# A guided redesign of a minibinder for a MoaD/ThiS family protein

The target is a MoaD/ThiS family protein from Xanthomonadaceae; the chain used here may be one domain of it. The binder is a 79-residue minibinder.

Target sequence: MDRKEDGAAASAPSLADVVVLIPSGLRRFTGQAGSVDVQAETVGQALRLISDQYPLLRTQMFAGDQQLRRFINVFLNSKDIRFLQQEQTPLRPQDVITILPAIAGG

Starting binder sequence: PLRQLIKIAIEFLREKSREYRPEAEEIAREFKDAIEKDDEKKLIKLAKRLIDILEKIGSEDEFGKFLVKEMREAIRENA

Here is the predicted structure of the unmutated complex.
Amino acid sequence: MDRKEDGAAASAPSLADVVVLIPSGLRRFTGQAGSVDVQAETVGQALRLISDQYPLLRTQMFAGDQQLRRFINVFLNSKDIRFLQQEQTPLRPQDVITILPAIAGG
Amino acid sequence: PLRQLIKIAIEFLREKSREYRPEAEEIAREFKDAIEKDDEKKLIKLAKRLIDILEKIGSEDEFGKFLVKEMREAIRENA
């Protein structure tokens, strides 16, 4: 039992246990892990945690200044975060984040 | 990752297709039961049903294509 309870106290316990799905084409950069569990408040925090944990994956996802490469799309559950709040999109427990390199041509 | 792929595929189907929403709900119930029973054969069957539906609905939707691709790969790995 923690101390209680201000209106702002909800933000402190708002860390969510979520899963980041690693597409098959990127799994060589996560030691073949197909998913990674992380605890984070926002999509951006989750991506940073993953990139800190897997430096080789970081180089595939980000340009050198912490900007996602333009061909990397990120989905929260079934929705592209570009139509939500981008990296500031809040997470809820059991959310699934998907890293999707854009598929060229088709 | 098959279990998580099925989960988000069900959610995608619920949002993307009113026509298939009743089937998505049926799959969701069967998925919950398969998870509780650790029934891998049932999970594979559900993934195959989702692949079939997604291919009928969203051949142009990049996320739908991604789900189909990744579920097929996961099925191959578990078959």
């Amino acid at each position: 039992m923690d101390r209680k309870e201000d209106g702002a106290a909800a933000s402190a316990p708002s860390l969510a246990d979520v899963v980041v799905l690693i597409p098959s084409g990127l799994r060589r950069f996560t030691g073949q892990a197909g998913s990674v569990d992380v605890q984070a408040e926002t999509v951006g925090q989750a991506l940073r945690l993953i990139s800190d944990q897997y430096p080789l994956l970081r180089t595939q996802m980000f340009a050198g200044d912490q900007q996602l490469r333009r061909f990397i799309n990120v989905f929260l559950n079934s929705k592209d975060i570009r139509f939500l709040q981008q990296e500031q999109t809040p997470l809820r427990p059991q959310d699934v984040i998907t890293i999707l390199p854009a598929i060229a041509g088709g | 990752p098959l279990r998580q792929l099925i989960k988000i595929a069900i959610e995608f189907l619920r949002e993307k297709s009113r026509e298939y929403r009743p089937e998505a709900e049926e799959i969701a119930r069967e998925f919950k039961d398969a998870i509780e029973k650790d029934d891998e054969k049932k999970l594979i069957k559900l993934a195959k049903r989702l692949i079939d539906i997604l291919e009928k609905i969203g051949s142009e939707d990049e996320f739908g294509k991604f789900l189909v691709k990744e579920m097929r790969e996961a099925i191959r790995e578990n078959a």

Everything said below about structure and binding comes from computer prediction, not from laboratory measurement.

## Round 1: Q4→Y, A9→S, E11→D

These three substitutions, all in the binder's helix 1, were made together on the starting design. Predicted affinity was higher, so all three were carried into the reference. Q4 had rested against V19 and L21 of the target; Y4 lay against V19 and S35. Position 9 had no lasting contact before or after, and D11 grazed N77 and S78 just as E11 had. Elsewhere, binder K69 lost a hydrogen bond to S24. An aromatic ring probably suits the mostly nonpolar patch near position 4 better than an amide, though the round does not isolate that change.

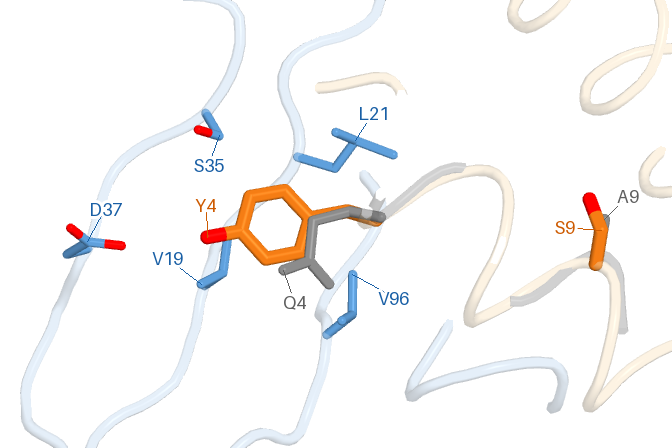
Close-up of Q4→Y and A9→S, with the old side chains in gray, the new ones in orange and target residues V19, L21, S35, D37 and V96 in blue. These views use one predicted model apiece and draw its polar contacts as dashes; the text goes by what most predictions agree on, which may be fewer bonds.

## Round 2: P22→A, M71→G, A79→Q

This round changed binder helix 2, helix 4 and the C-terminal loop. The result was a predicted gain, and the reference took on all three substitutions. None of the three positions had a lasting contact with the target, before or after. The one recorded shift was at binder K7, which exchanged a hydrogen bond to the backbone of Q94 for one to N77. The contacts do not explain the gain.

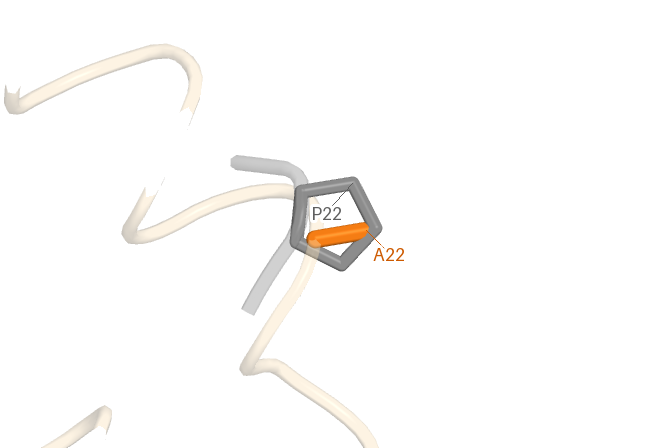
Close-up of P22→A, where no target residue is close enough to be drawn.

## Round 3: I8→V, E62→Q, E70→R

I8 lies in helix 1 of the binder, E62 and E70 in helix 4. Together, these substitutions were expected to reduce affinity by a large margin, and the reference stayed unchanged. V8 kept its contact with V96 but lost N77. Q62 looked productive, hydrogen bonding to N73 and to the backbone of P101 while resting against L100. E70 had held a salt bridge with R27, hydrogen bonds to S24 and contact with P23; R70 lost them all and put a positive charge near R27. That repulsion is a likely contributor, although binder Y4, L5 and E15 also lost contacts.

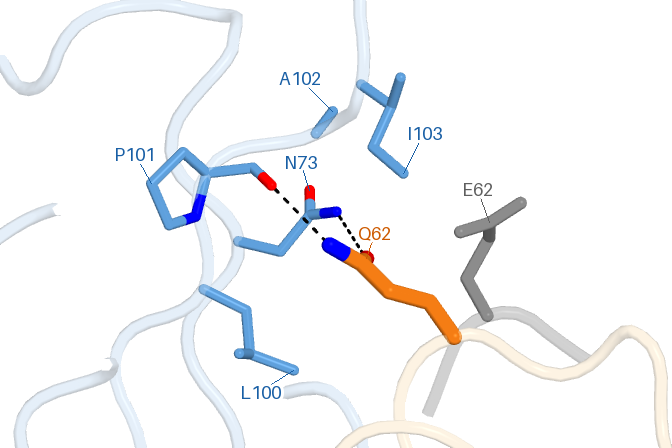
Close-up of E62→Q beside target residues N73, L100, P101, A102 and I103.

## Round 4: F12→V, E15→D, F66→L

Two substitutions fell in binder helix 1 and one in helix 4. Predicted affinity was much lower, and the reference was kept. V12 only grazed S78, as F12 had. E15 had hydrogen bonded to S78 and lain along K79, whereas the shorter D15 merely brushed both. F66 had covered P23, T98 and L100; L66 held only L100. The smaller side chain at position 66 may have left nonpolar surface uncovered, but the three effects cannot be separated.

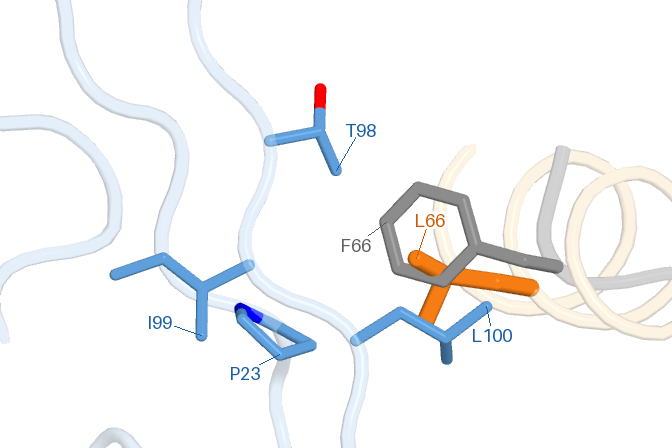
Close-up of F66→L beside target residues P23, T98, I99 and L100.

## Round 5: P1→I, F12→R, E15→D

Here the N-terminal loop of the binder changed along with two helix 1 positions. A large predicted loss followed, so nothing was carried forward. I1 gained contact with G34 and S35, and D15 formed a salt bridge with K79, while R12 grazed S78 much as F12 had. Against that, binder L5 came away from L21 and E77 lost its salt bridge with R27. Those indirect losses may have outweighed the local gains.

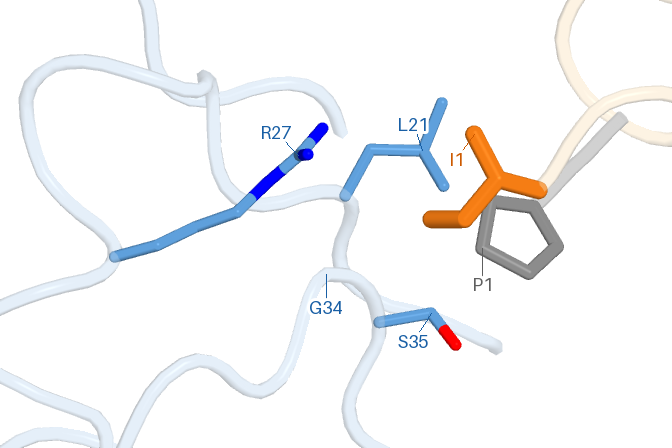
Close-up of P1→I beside target residues L21, R27, G34 and S35.

## Round 6: L5→I, F63→D

L5 sits in binder helix 1 and F63 in helix 4. The pair was expected to reduce affinity severely, and the reference stood. In the reference, L5 rested against L21, and F63 against F75, S78 and T98. The variant gave no reliable placement on the target, so its new contacts cannot be read. A charged aspartate is a poor replacement for a phenylalanine facing another aromatic ring, which may be why the modelled complex was lost.

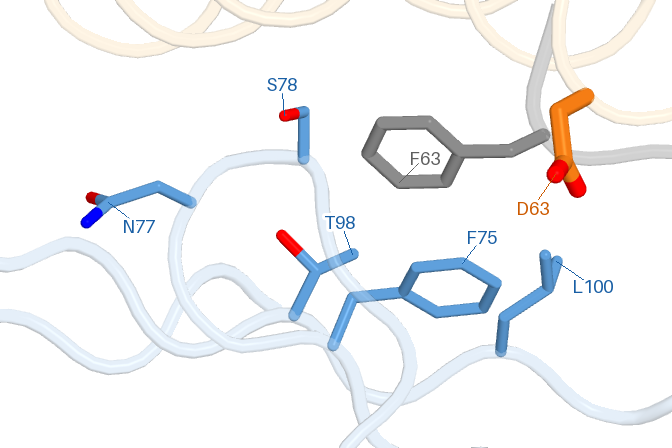
Close-up of F63→D, with the variant laid onto the earlier design's pose beside target residues F75, N77, S78, T98 and L100.

## Round 7: F63→V, K69→Y

Both positions are in helix 4 of the binder. Predicted affinity was far lower with the two substitutions, and the reference did not change. V63 still met F75 but no longer reached S78 or T98. Y69 touched S24 only lightly, as K69 had, and binder I8 lost its contact with N77. Valine is nonpolar but small, so lost coverage at position 63 is a plausible cause.

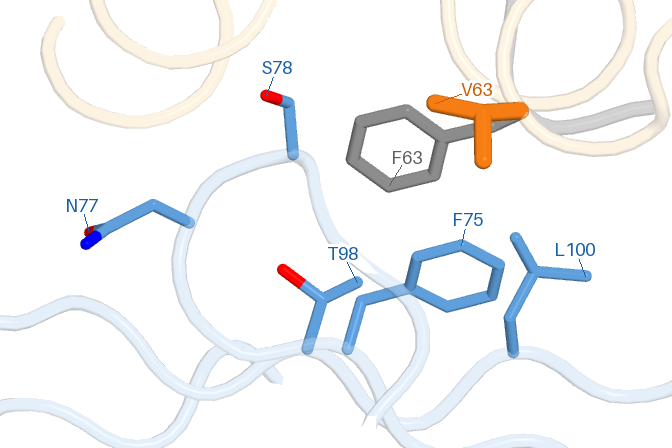
Close-up of F63→V beside target residues F75, N77, S78, T98 and L100.

## Round 8: K7→S, F12→A, F63→L

This round joined two helix 1 substitutions to one in binder helix 4. It brought a plain predicted loss, and the reference remained in place. K7 had hydrogen bonded to N77 and lain against V96; S7 reached neither. A12 grazed S78 like F12 before it. L63 kept F75 and S78 but lost T98, and binder I8 lost N77. The shorter side chains at positions 7 and 63 probably both gave up useful contact.

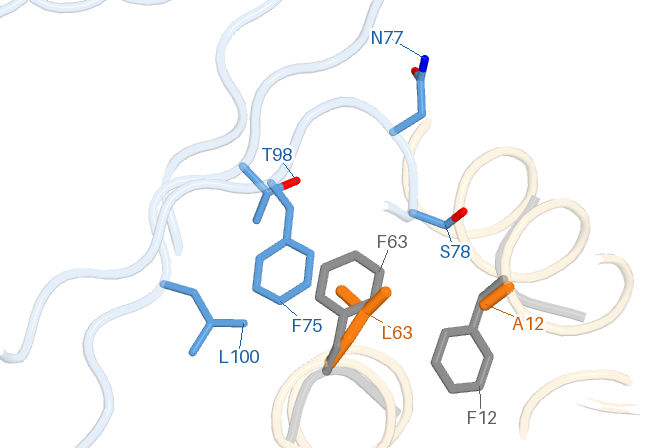
Close-up of F63→L and F12→A beside target residues F75, N77, S78, T98 and L100.

## Round 9: L5→I, K69→A

One substitution was in binder helix 1, the other in helix 4. Together they were predicted to lower affinity, so the reference was retained. I5 still rested against L21, as L5 had. K69 had brushed S24, and A69 had no lasting contact. These small differences do not clearly account for the loss.

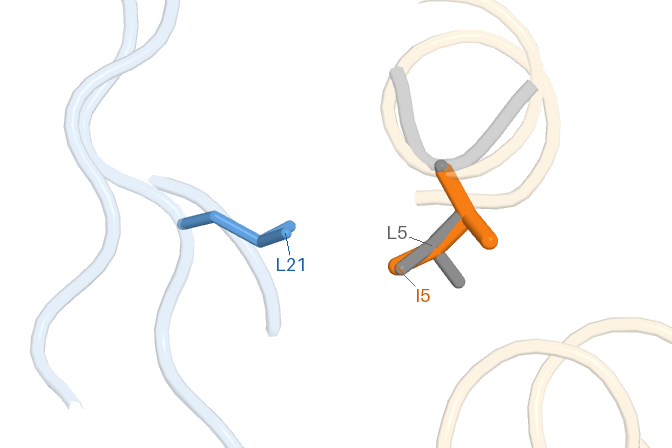
Close-up of L5→I beside target residue L21.

## Round 10: F63→Y, E70→L

Both substitutions were in binder helix 4. The outcome was a large predicted loss, and the reference was left alone. F63 had contacted F75, S78 and T98, while E70 had paired with R27, hydrogen bonded to S24 and touched P23. The variant had no trustworthy placement, so neither new side chain can be assessed in detail. Leucine cannot replace the negative charge facing R27, and tyrosine adds a polar hydroxyl; either could have contributed.

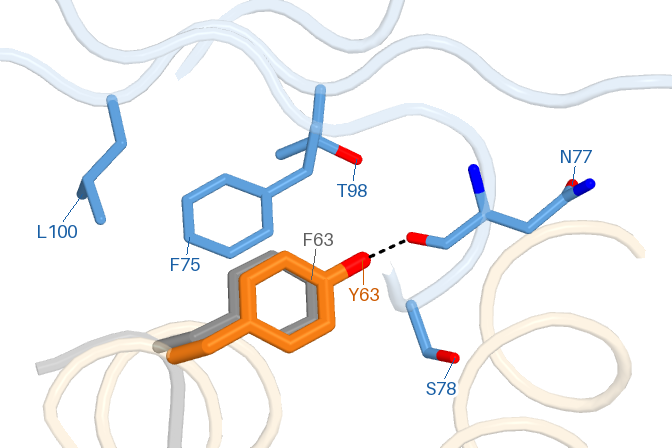
Close-up of F63→Y beside target residues F75, N77, S78, T98 and L100.

## Round 11: F63→N, F66→M

These helix 4 substitutions replaced two binder phenylalanines at once. They were expected to reduce affinity greatly, and neither was kept. N63 exchanged its contacts with F75, S78 and T98 for a hydrogen bond to N73. M66 rested against L100 and A102, giving up P23 and T98. The whole binder shifted: Y4 lost V19 and S35, and L5 lost L21, despite new contacts from K7, I8 and E62. Removing both aromatic rings may have loosened the original docking.

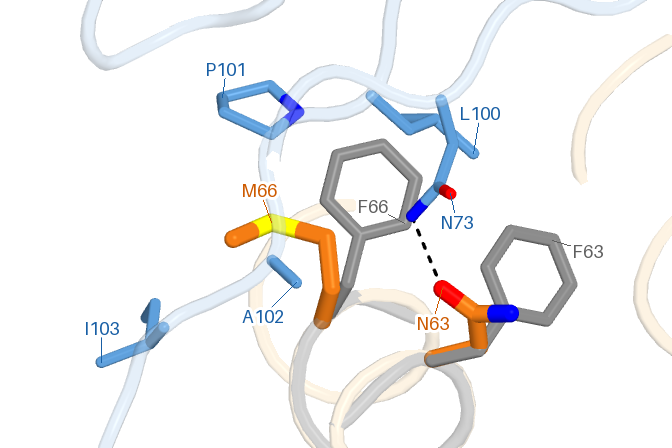
Close-up of F66→M and F63→N, with the old binder laid onto the new pose beside target residues N73, L100, P101, A102 and I103.

## Round 12: I8→V, E15→V, E73→R

Two substitutions fell in binder helix 1 and one in helix 4. Predicted affinity was essentially unchanged, and the reference stayed as it was. V8 kept V96 but lost N77; V15 kept K79 but lost the hydrogen bond to S78. R73 lay against S24, where E73 had hydrogen bonded, and brought a positive charge near R27. Binder D11 gained hydrogen bonds to S78, which may have offset some of the losses.

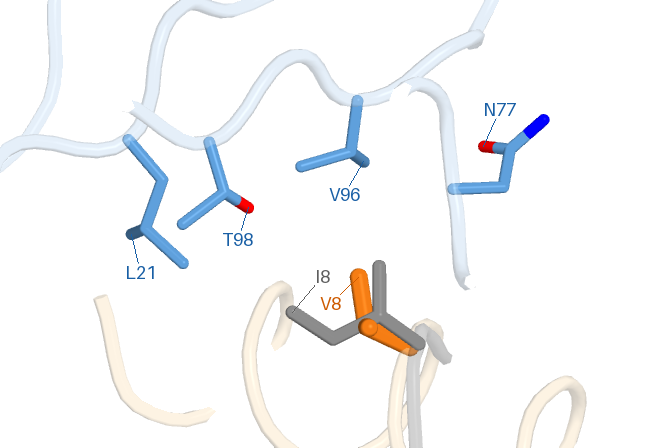
Close-up of I8→V beside target residues L21, N77, V96 and T98.

## Round 13: R18→K, E40→I, E62→P

The changes fell in a binder loop, helix 3 and helix 4. There was no meaningful change in predicted affinity, and the reference was kept. Positions 18 and 40 had no lasting target contact before or after. E62 had only grazed L100 and I103, and P62 lost even that. With so little contact at stake, a flat result is unsurprising.

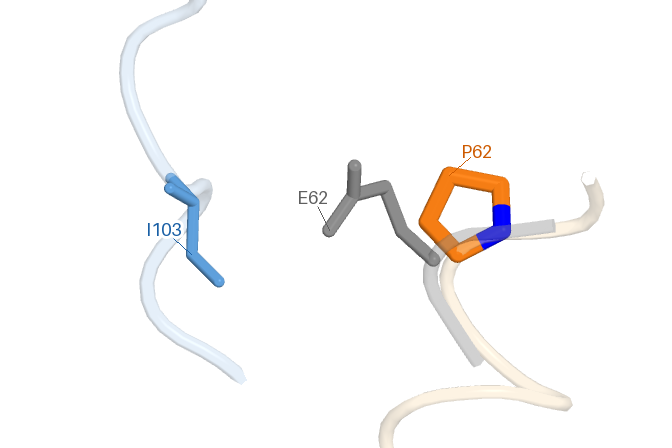
Close-up of E62→P beside target residue I103.

## Round 14: Y4→S, L5→N, E15→D

All three substitutions were in helix 1 of the binder. Predicted affinity dropped sharply, and the reference held. Y4 had covered V19, L21, S35 and V96; S4 touched only L21. L5 had also rested against L21, but N5 had no lasting contact. D15 kept the hydrogen bond to S78 and lost K79. Small or polar side chains at positions 4 and 5 probably fit this nonpolar patch poorly.

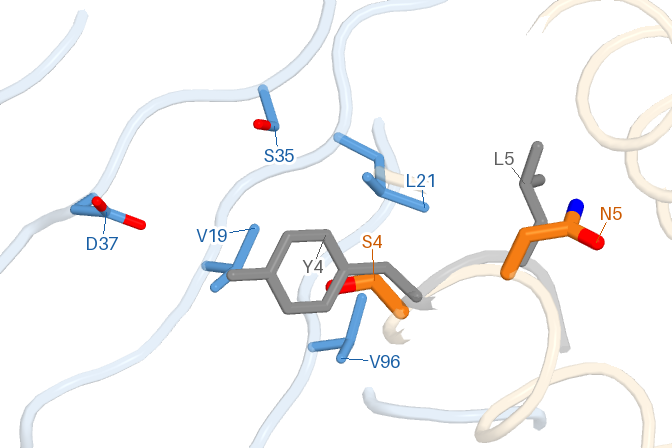
Close-up of Y4→S and L5→N beside target residues V19, L21, S35, D37 and V96.

## Round 15: I35→L, E73→K

I35 lies in helix 2 of the binder and E73 in helix 4. The pair gave a predicted gain, and both substitutions joined the reference. Position 35 had no lasting target contact in either form. E73 had hydrogen bonded to S24; K73 lay against that residue instead. This modest exchange does not by itself explain the improvement, and the two substitutions were not tested apart.

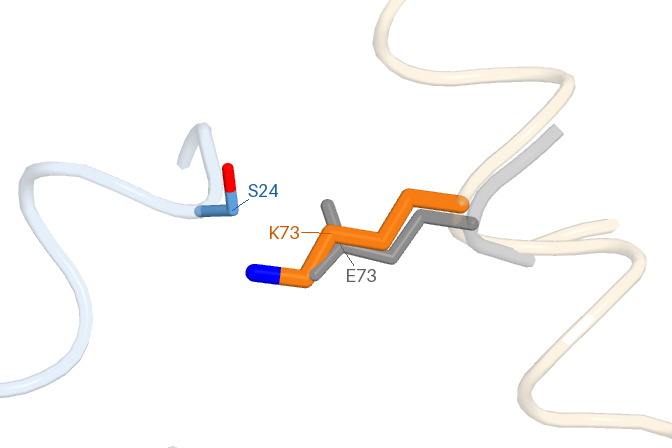
Close-up of E73→K beside target residue S24.

## Round 16: K7→A, F12→M

Both positions are in binder helix 1. The substitutions were expected to reduce affinity, so the reference was unchanged. A7 lost the hydrogen bond to N77 and the contact with V96 that K7 had supplied. M12 grazed S78, as F12 had. Binder D11 gained hydrogen bonds to S78, but I8 lost N77. Alanine is too short and nonpolar to replace lysine's contacts, a plausible reason for the loss.

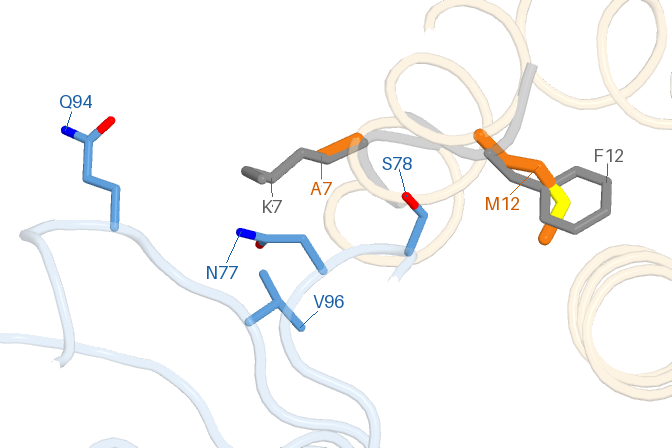
Close-up of K7→A and F12→M beside target residues N77, S78, Q94 and V96.

## The best design and what this target wants

The best design overall is the reference set in Round 15, with eight substitutions: Q4→Y, A9→S, E11→D, P22→A, I35→L, M71→G, E73→K and A79→Q. Its predicted affinity is far higher than that of the starting design, and its interface is modelled with confidence.

Final binder sequence: PLRYLIKISIDFLREKSREYRAEAEEIAREFKDALEKDDEKKLIKLAKRLIDILEKIGSEDEFGKFLVKEGRKAIRENQ

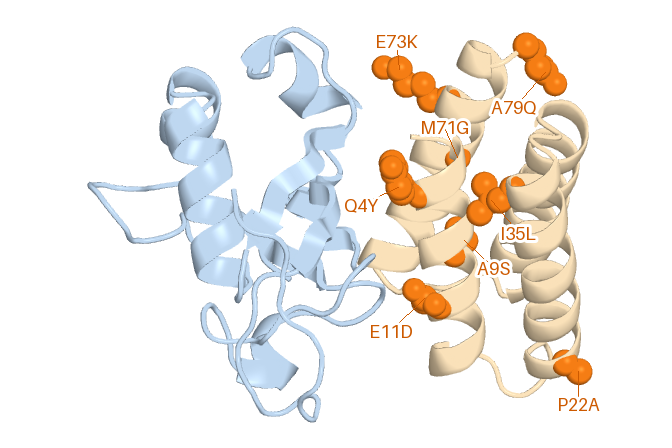
The whole final complex, with the target in pale blue, the binder in pale orange and the side chains that differ from the start as orange spheres.

The predictions favor a binder that covers the target's nonpolar surface with two helices and places a negative charge near R27. In helix 4, phenylalanine is the best choice seen at position 63, against F75, S78 and T98: aspartate, valine, leucine, tyrosine and asparagine all appeared in losing rounds. Phenylalanine also looks right at position 66, over P23, T98 and L100, since leucine and methionine came with large losses. Position 70 appears to need glutamate for R27 and S24; avoid arginine or leucine there.

In helix 1, the predictions favor a broad aromatic side chain at position 4, leucine at position 5 against L21, and lysine at position 7 for N77 and V96. Serine at 4, isoleucine or asparagine at 5, and serine or alanine at 7 all accompanied losses.

Other positions look more forgiving. Valine at 8 and 15, and proline at 62, were tolerated in rounds with no net change. Lysine at 73 belongs to the best design, but its own share of the gain is unknown. Position 12 remains unresolved, because its contact hardly varied and it always changed alongside other residues. Every round combined substitutions, so these preferences are strongest where several rounds agree, as at position 63, and single changes would be needed to confirm them.